Mutations in a minibinder against a polysaccharide deacetylase family protein

The target is a polysaccharide deacetylase family protein from Micromonosporaceae.

Target sequence: MQATTAASRAVRAAGRWSTSPVGTVRRVDTAQPEIVLTYDDGPDPVGTPAVLRALADFGATATFFVLVKRVRRHPSLLDEILAAGHEVALHGFDHTRLTRLGPEEAGRRTRDARAELEQRTGRPVTWFRAPYGALLPRHWVEIRRAGLTPVAWGPTVGDWRELPEPVLAEDGLRQAGPGEIVLCHDGFAGEADGGEPGRAPTFDRGRLAALLLSGLRDRGLAGRALGVVARHGRVRRWAWFKR

Starting binder sequence: SDVTIIRILDPNDDGDNMKVSAKNIAPEDARALIGFLQRELRKARAAGDAAGARKDRKAIEFLQRLLQ

In silico complex, binder last:
Amino acid sequence: MQATTAASRAVRAAGRWSTSPVGTVRRVDTAQPEIVLTYDDGPDPVGTPAVLRALADFGATATFFVLVKRVRRHPSLLDEILAAGHEVALHGFDHTRLTRLGPEEAGRRTRDARAELEQRTGRPVTWFRAPYGALLPRHWVEIRRAGLTPVAWGPTVGDWRELPEPVLAEDGLRQAGPGEIVLCHDGFAGEADGGEPGRAPTFDRGRLAALLLSGLRDRGLAGRALGVVARHGRVRRWAWFKR
Amino acid sequence: SDVTIIRILDPNDDGDNMKVSAKNIAPEDARALIGFLQRELRKARAAGDAAGARKDRKAIEFLQRLLQ
Repeated sequence: MQATTAASRAVRAAGRWSTSPVGTVRRVDTAQPEIVLTYDDGPDPVGTPAVLRALADFGATATFFVLVKRVRRHPSLLDEILAAGHEVALHGFDHTRLTRLGPEEAGRRTRDARAELEQRTGRPVTWFRAPYGALLPRHWVEIRRAGLTPVAWGPTVGDWRELPEPVLAEDGLRQAGPGEIVLCHDGFAGEADGGEPGRAPTFDRGRLAALLLSGLRDRGLAGRALGVVARHGRVRRWAWFKR
Repeated sequence: SDVTIIRILDPNDDGDNMKVSAKNIAPEDARALIGFLQRELRKARAAGDAAGARKDRKAIEFLQRLLQ
């Protein structure tokens, strides 16, 4: 029971970061030995089941930022994510870079995607991660007006690169710490998803997830969904914007 | 012009050495943030949230200085 000392540290740390009412969620100040796991670009018929299996094997949970376009193609995978006890959040309708749109168009498109995702899950959807992390302040304001909370990340496995799973996992583990938000992907969003041209990497996403989870366990960090960790501590925002 | 990091200073900040630049923030972006924060400030005052209101006000003042 470390509540008293840890709460004092969390309050001071949260005070430093809680003065940023503008920006995206960057981490959560938590007294518990936990880290936030997040997966973008799903559901994907190969990557999503592989990641779900790894999460189950380690008793971990995660937040899946899904593309509504992919949910339409794979509605049963959305159900599997929820049935396994994970959190579903919004990555937009598709992987269009929102800063290429006018702010009101970006807001309308995102609000409509949120509504469809809420209809399909039967649950509130509050977290949003912009494709490419791309939000200018005017776009950010429209996302907030749509009732969504933008989320960024700290550590990443950098899993858009064609590199071996142990190398990718090590990159994520190097920056791991309590309350950090890890960016991973359970799919690859290319042109068919409204994204920019590119080649999907060929590594095994299930193996990558298992290596990451094993390394977190070795460090005494439990992988959890953002909503879970946010109830244990205070979210901290970073006023960071990019085109 | 692609990336702007805005750190809104807390009087109780313990000295983060990371430099934050608002050099590339467009005036219309700063004005949109101010408008949003002014609505948040009204909500905080209506709710009796003095700490939230102070944070909103300081953020507004910071952004207003960037427009000068």

All structures and binding outcomes here are computed predictions, not laboratory measurements.

In round 1, does I5L cost the binder any predicted binding? No, it holds, and the starting design remains the running best. Position 5, on the binder's first strand, rests against the target's W240 as either isoleucine or leucine. A salt bridge from binder E28 to target R138 disappears without apparent penalty.

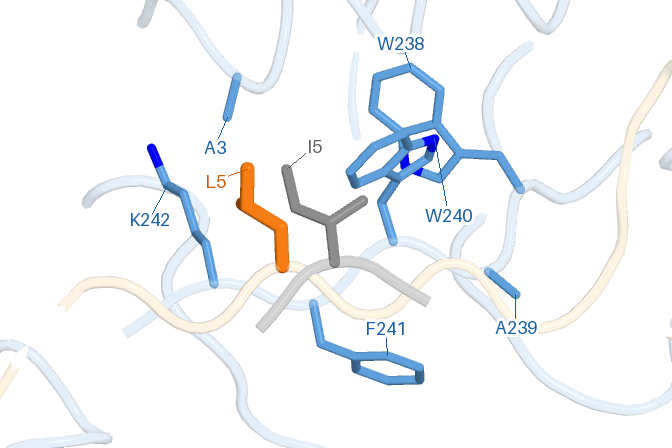
I5L is shown near target W238, W240 and F241, with the old side chain gray, the new one orange and target residues blue. These views use one predicted model apiece and draw its polar contacts as dashes; the text follows the consensus of the predictions, so the two can differ.

For predicted binding, is R39E in round 2 an upgrade or a downgrade? An upgrade, and it becomes the running best. The arginine on the binder's first helix puts a positive charge close to the target's R145, which is also positive. Glutamate forms a salt bridge with that same residue, and the binder shifts its seating. Trading repulsion for attraction is the likely source of the gain.

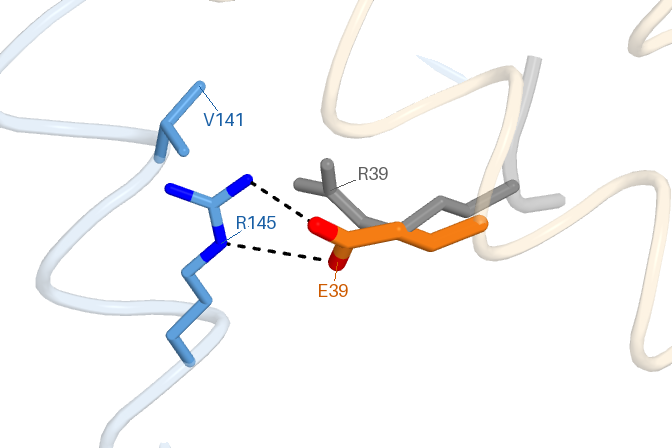
R39E is shown with target V141 and R145.

With V3E in round 3, is the binder expected to hold the target more firmly? No, about as firmly as the running best, so V3 stays. This first-strand valine lies against target W240, whereas glutamate finds no lasting partner. The binder moves and its I6 meets target P137, which may offset the loss.

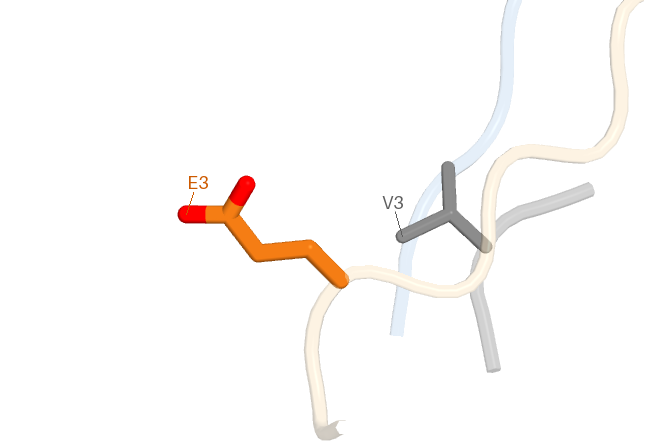
V3E is shown with the old binder laid onto the new pose and no target residue near enough to draw.

Is D10Q, in round 4, a favourable change for modelled binding? It is neutral and is not kept. The aspartate, in a binder loop, only grazes target T19, and glutamine brushes target W238 just as lightly in a shifted pose. Neither side chain seems to contribute much.

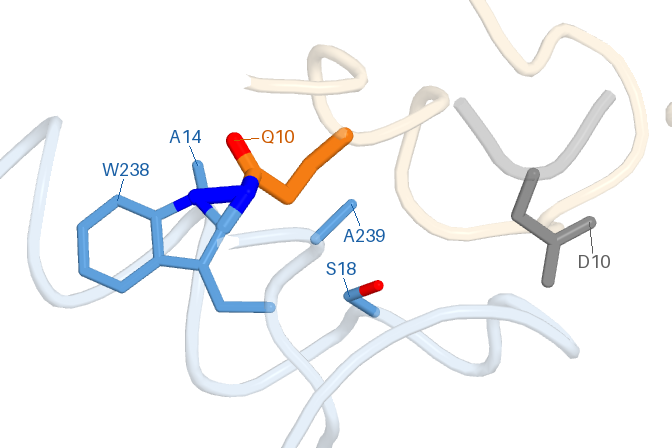
D10Q is shown near target S18, W238 and A239, with the old binder laid onto the new pose.

Does D29Q reduce predicted binding in round 5? No, it holds, and the running best is unchanged. On the binder's first helix, D29 sits against target P137 and R138, forming both a salt bridge with R138 and a hydrogen bond to its backbone. Glutamine gives up the salt bridge but keeps the rest, which suggests that the charge is dispensable here.

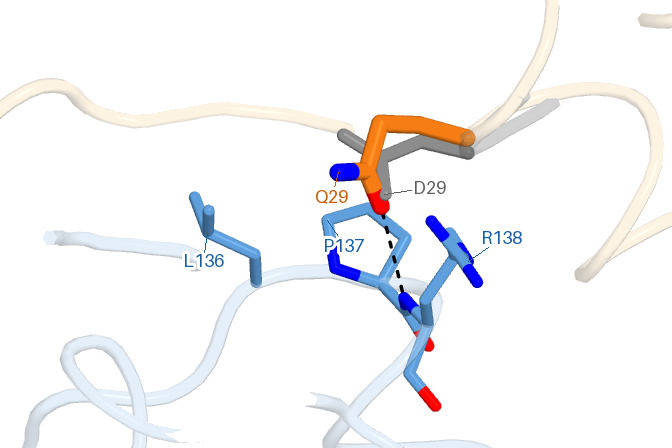
D29Q is shown with target L136, P137 and R138.

Does F36V cost anything in round 6? Yes, predicted binding falls sharply, and the mutation is dropped. From the binder's first helix, F36 spreads across target W140, V141 and R144, while valine reaches only W140. The binder also shifts and loses the salt bridge from its E39 to target R145, and new contacts with target F241 and P21 do not make up the difference. The broad aromatic ring probably covers a surface that a short, branched side chain cannot span.

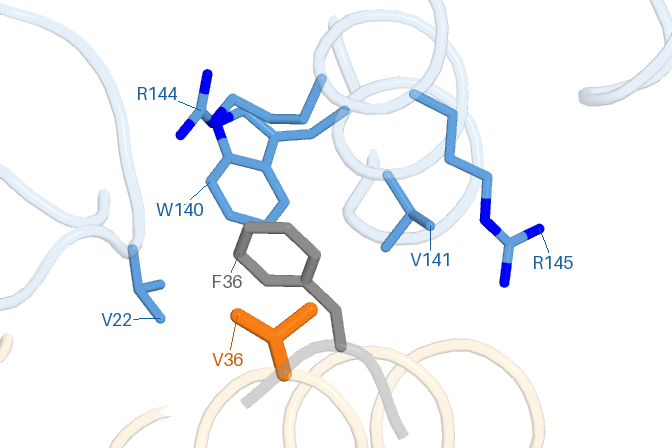
F36V is shown with target V22, W140, V141, R144 and R145.

Is I5L an upgrade or a downgrade in round 7, now that the binder carries R39E? Neither, as predicted binding moves sideways and I5 stays. Leucine keeps the contact with target W240 and adds W238, while binder K55 gains a hydrogen bond to target T19. Extra contacts do not necessarily make a better design.

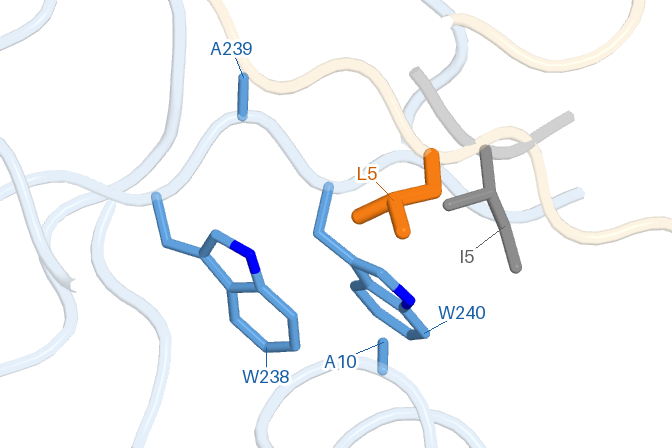
I5L is shown with target W238, A239 and W240.

With D29V in round 8, is the binder predicted to grip more firmly? No, less firmly, so D29 is retained. Valine still touches target P137 and R138, but it can form neither the salt bridge nor the hydrogen bond to the R138 backbone. The binder shifts, and its E28 and A32 leave R138, although its E40 gains a salt bridge to target R144. Since glutamine is tolerated without a charge, the hydrogen bond looks like the more important loss.

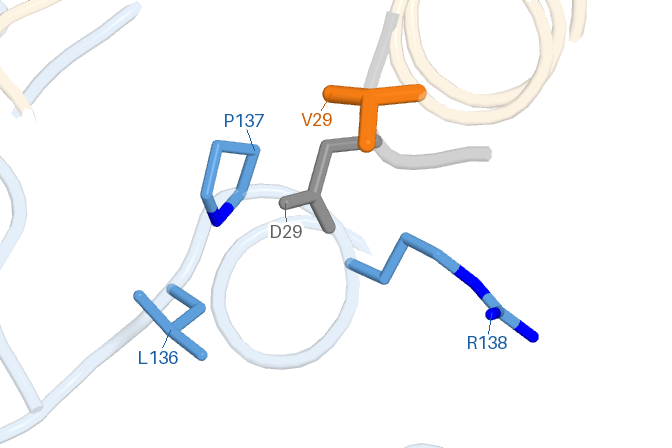
D29V is shown with target L136, P137 and R138.

In round 9, is E28Q favourable for computed binding? It is neither favourable nor harmful, and it is left behind. Both glutamate and glutamine lean on target R138 from the binder's first helix. E28 has no salt bridge in the running best at this stage, so an uncharged residue of similar shape plausibly does the same job.

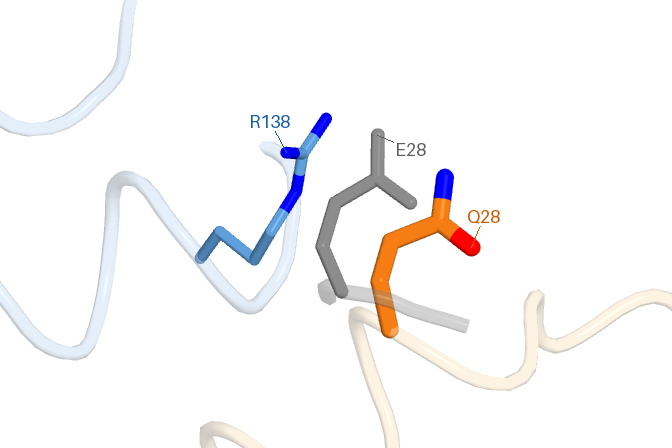
E28Q is shown with target R138.

Does T4I reduce predicted binding in round 10? No, it increases it, and T4I joins R39E in the running best. The first-strand threonine makes a backbone-to-backbone hydrogen bond with target F241. Isoleucine preserves that bond and also nestles against target P137 and F241, whose nonpolar rings probably suit it better than they suit a hydroxyl group. The accompanying shift may help too, bringing binder D13 against target T19 and into a salt bridge with target R234.

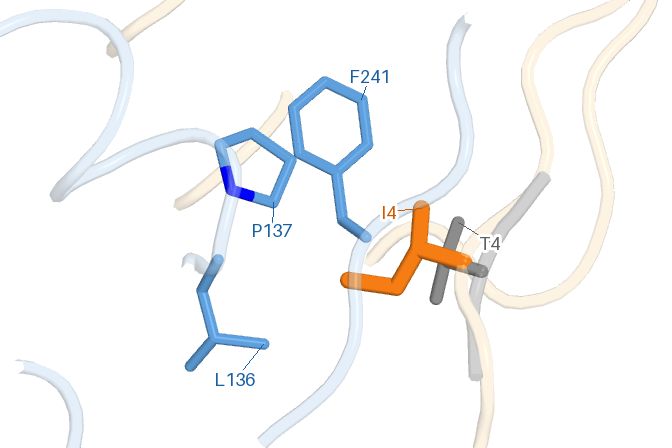
T4I is shown with target L136, P137 and F241.

Does A59V cost any modelled binding in round 11? No, it gains some, and the mutation is carried forward. Alanine on the binder's second helix scarcely reaches target P21, whereas valine sits against it. Binder K55 also comes into contact with that proline as binder L37 leaves it. The larger nonpolar side chain seems to close a small gap beside this target loop.

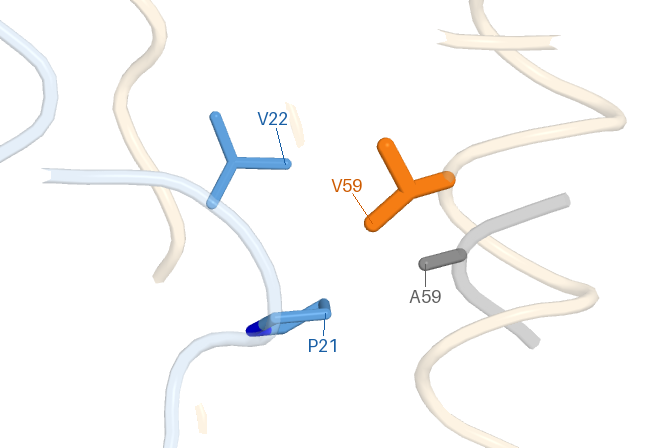
A59V is shown with target P21 and V22.

For predicted binding, is F36T in round 12 an upgrade or a downgrade? A downgrade, so F36 stays. In the running best, the ring covers target W140, V141, R144 and R145, and threonine retains only W140. Binder E28 and D29 also lose, respectively, a salt bridge and a hydrogen bond to target R138, and new contacts with target R16 and S18 do not compensate. Both nonpolar valine and polar threonine fall short here, which points to the size and shape of the ring.

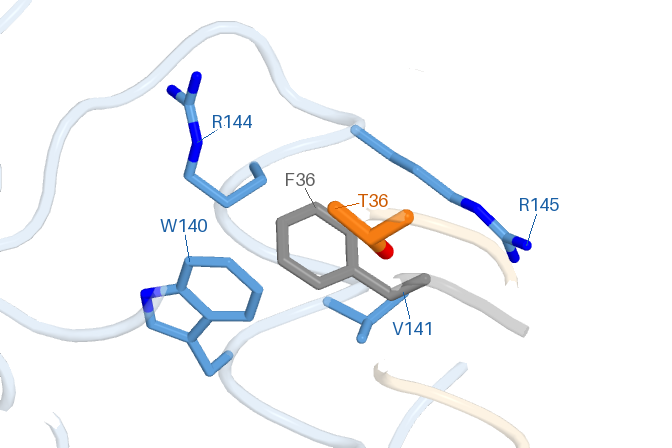
F36T is shown with target W140, V141, R144 and R145.

With I5V in round 13, is a firmer hold expected? No, about the same, and the running best keeps I5. Valine is one carbon smaller but still lies against target W240. All three branched nonpolar residues tried at this strand position appear to serve equally well.

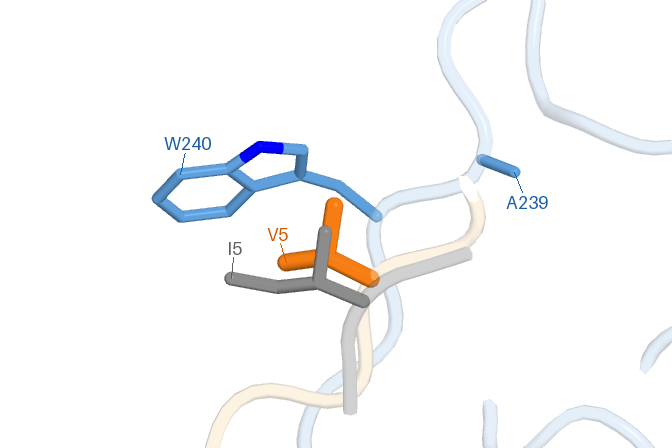
I5V is shown with target A239 and W240.

Is I4V, in round 14, a favourable change for predicted binding? It is neutral, and I4 remains. Valine keeps the contacts with target P137 and F241, along with the backbone hydrogen bond to F241. It is nearly the same shape as the original threonine, so the earlier gain at this position probably owes more to nonpolar character than to size.

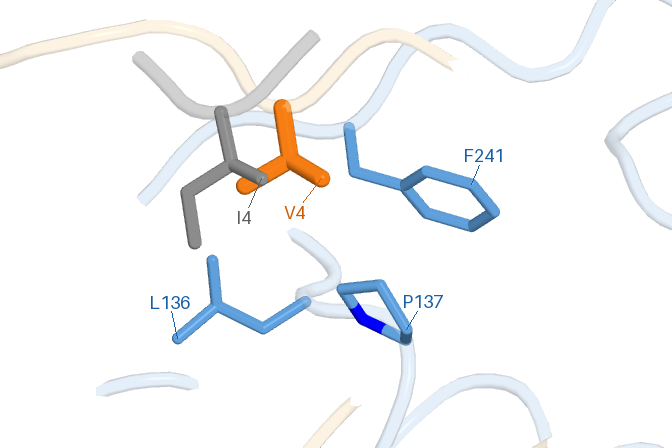
I4V is shown with target L136, P137 and F241.

Does D10Y reduce computed binding in round 15? Yes, it does, and it is discarded. The binder's loop aspartate skims target R16 and T19, and tyrosine makes only glancing contact with target T19, S20 and P21. Nearby, binder D13 loses its contact with T19. Given that glutamine is tolerated, the bulky ring may unsettle the loop, but these faint contacts do not clearly explain the drop.

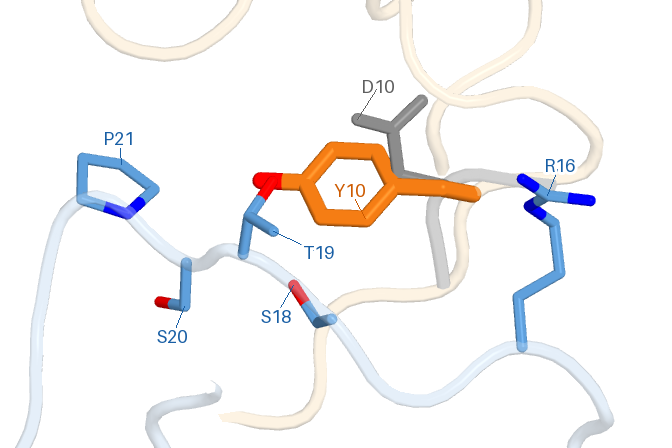
D10Y is shown near target R16, T19, S20 and P21, with the old binder laid onto the new pose.

Does L33V cost anything in round 16? No, predicted binding holds, though the running best keeps L33. This first-helix leucine fits against target V22, P137 and W140, while valine merely brushes V22, P137 and V141. The contacts do not explain why the looser fit is tolerated. Binder D13 again parts from target T19, so that loss alone is unlikely to account for the previous round.

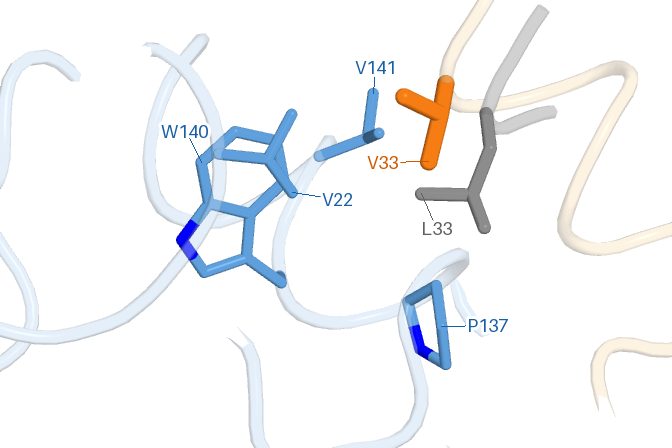
L33V is shown with target V22, P137, W140 and V141.

Is N12S an upgrade or a downgrade for modelled binding in round 17? Neither, and it is not adopted. This binder loop position has no lasting contact with the target as asparagine or serine, so the exchange presumably has little to act on.

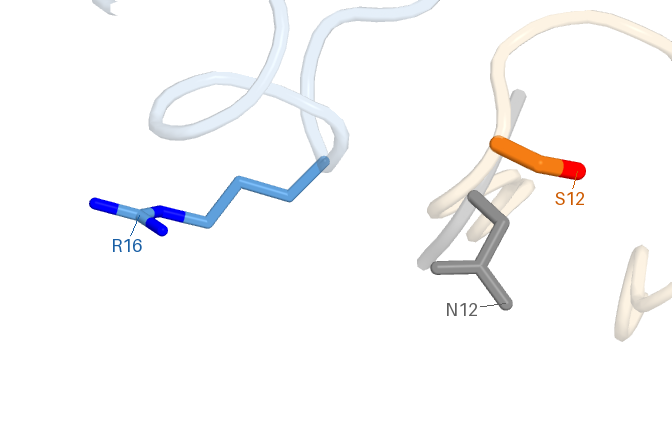
N12S is shown with target R16.

With A47N in round 18, is the binder predicted to hold on more firmly? No, about as firmly as before, and A47 stays. Neither alanine nor asparagine engages the target steadily from this part of the first helix, which fits the unchanged result.

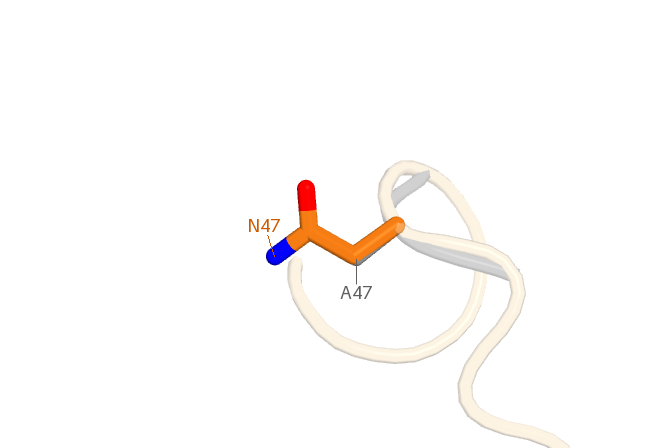
A47N is shown with the old binder laid onto the new pose and no target residue near enough to draw.

Which design is best overall? It is T4I/R39E/A59V, the running best since round 11. It is predicted to bind far better than the starting design, and its interface is modelled with confidence.

Final binder sequence: SDVIIIRILDPNDDGDNMKVSAKNIAPEDARALIGFLQEELRKARAAGDAAGARKDRKVIEFLQRLLQ

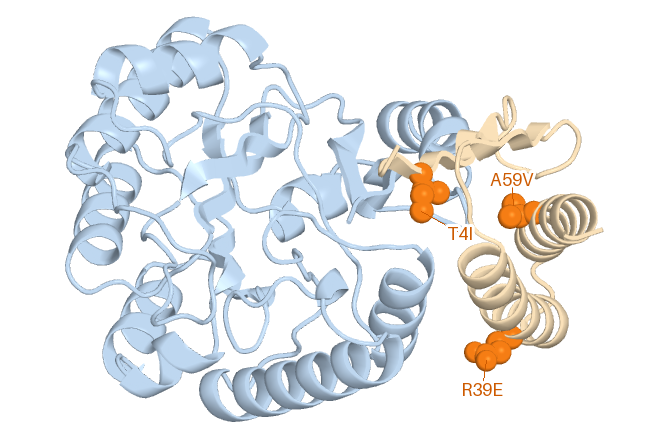
The whole final complex is shown with the target pale blue, the binder pale orange and the side chains of T4I/R39E/A59V as orange spheres.

What does this target want from a binder? On the binder's first helix, the predictions favour a large aromatic side chain at position 36, where phenylalanine covers target W140, V141, R144 and R145. They favour a negative charge at position 39, opposite target R145. At position 29, they favour a side chain that can hydrogen bond to the backbone of target R138, and either aspartate or glutamine serves.

Elsewhere, the predictions favour branched nonpolar side chains. Isoleucine or valine suits binder position 4, against target P137 and F241, on a strand that also pairs with the target through its backbone. Isoleucine, leucine or valine suits position 5, against target W240, and valine suits position 59, against target P21. Binder positions 3, 28 and 33 touch the target but tolerate the replacements tried, as do positions 12 and 47, which make no steady contact.

The predictions count against a short side chain at binder position 36, a positive charge at 39, a side chain unable to hydrogen bond at 29 and, for less certain reasons, tyrosine at 10.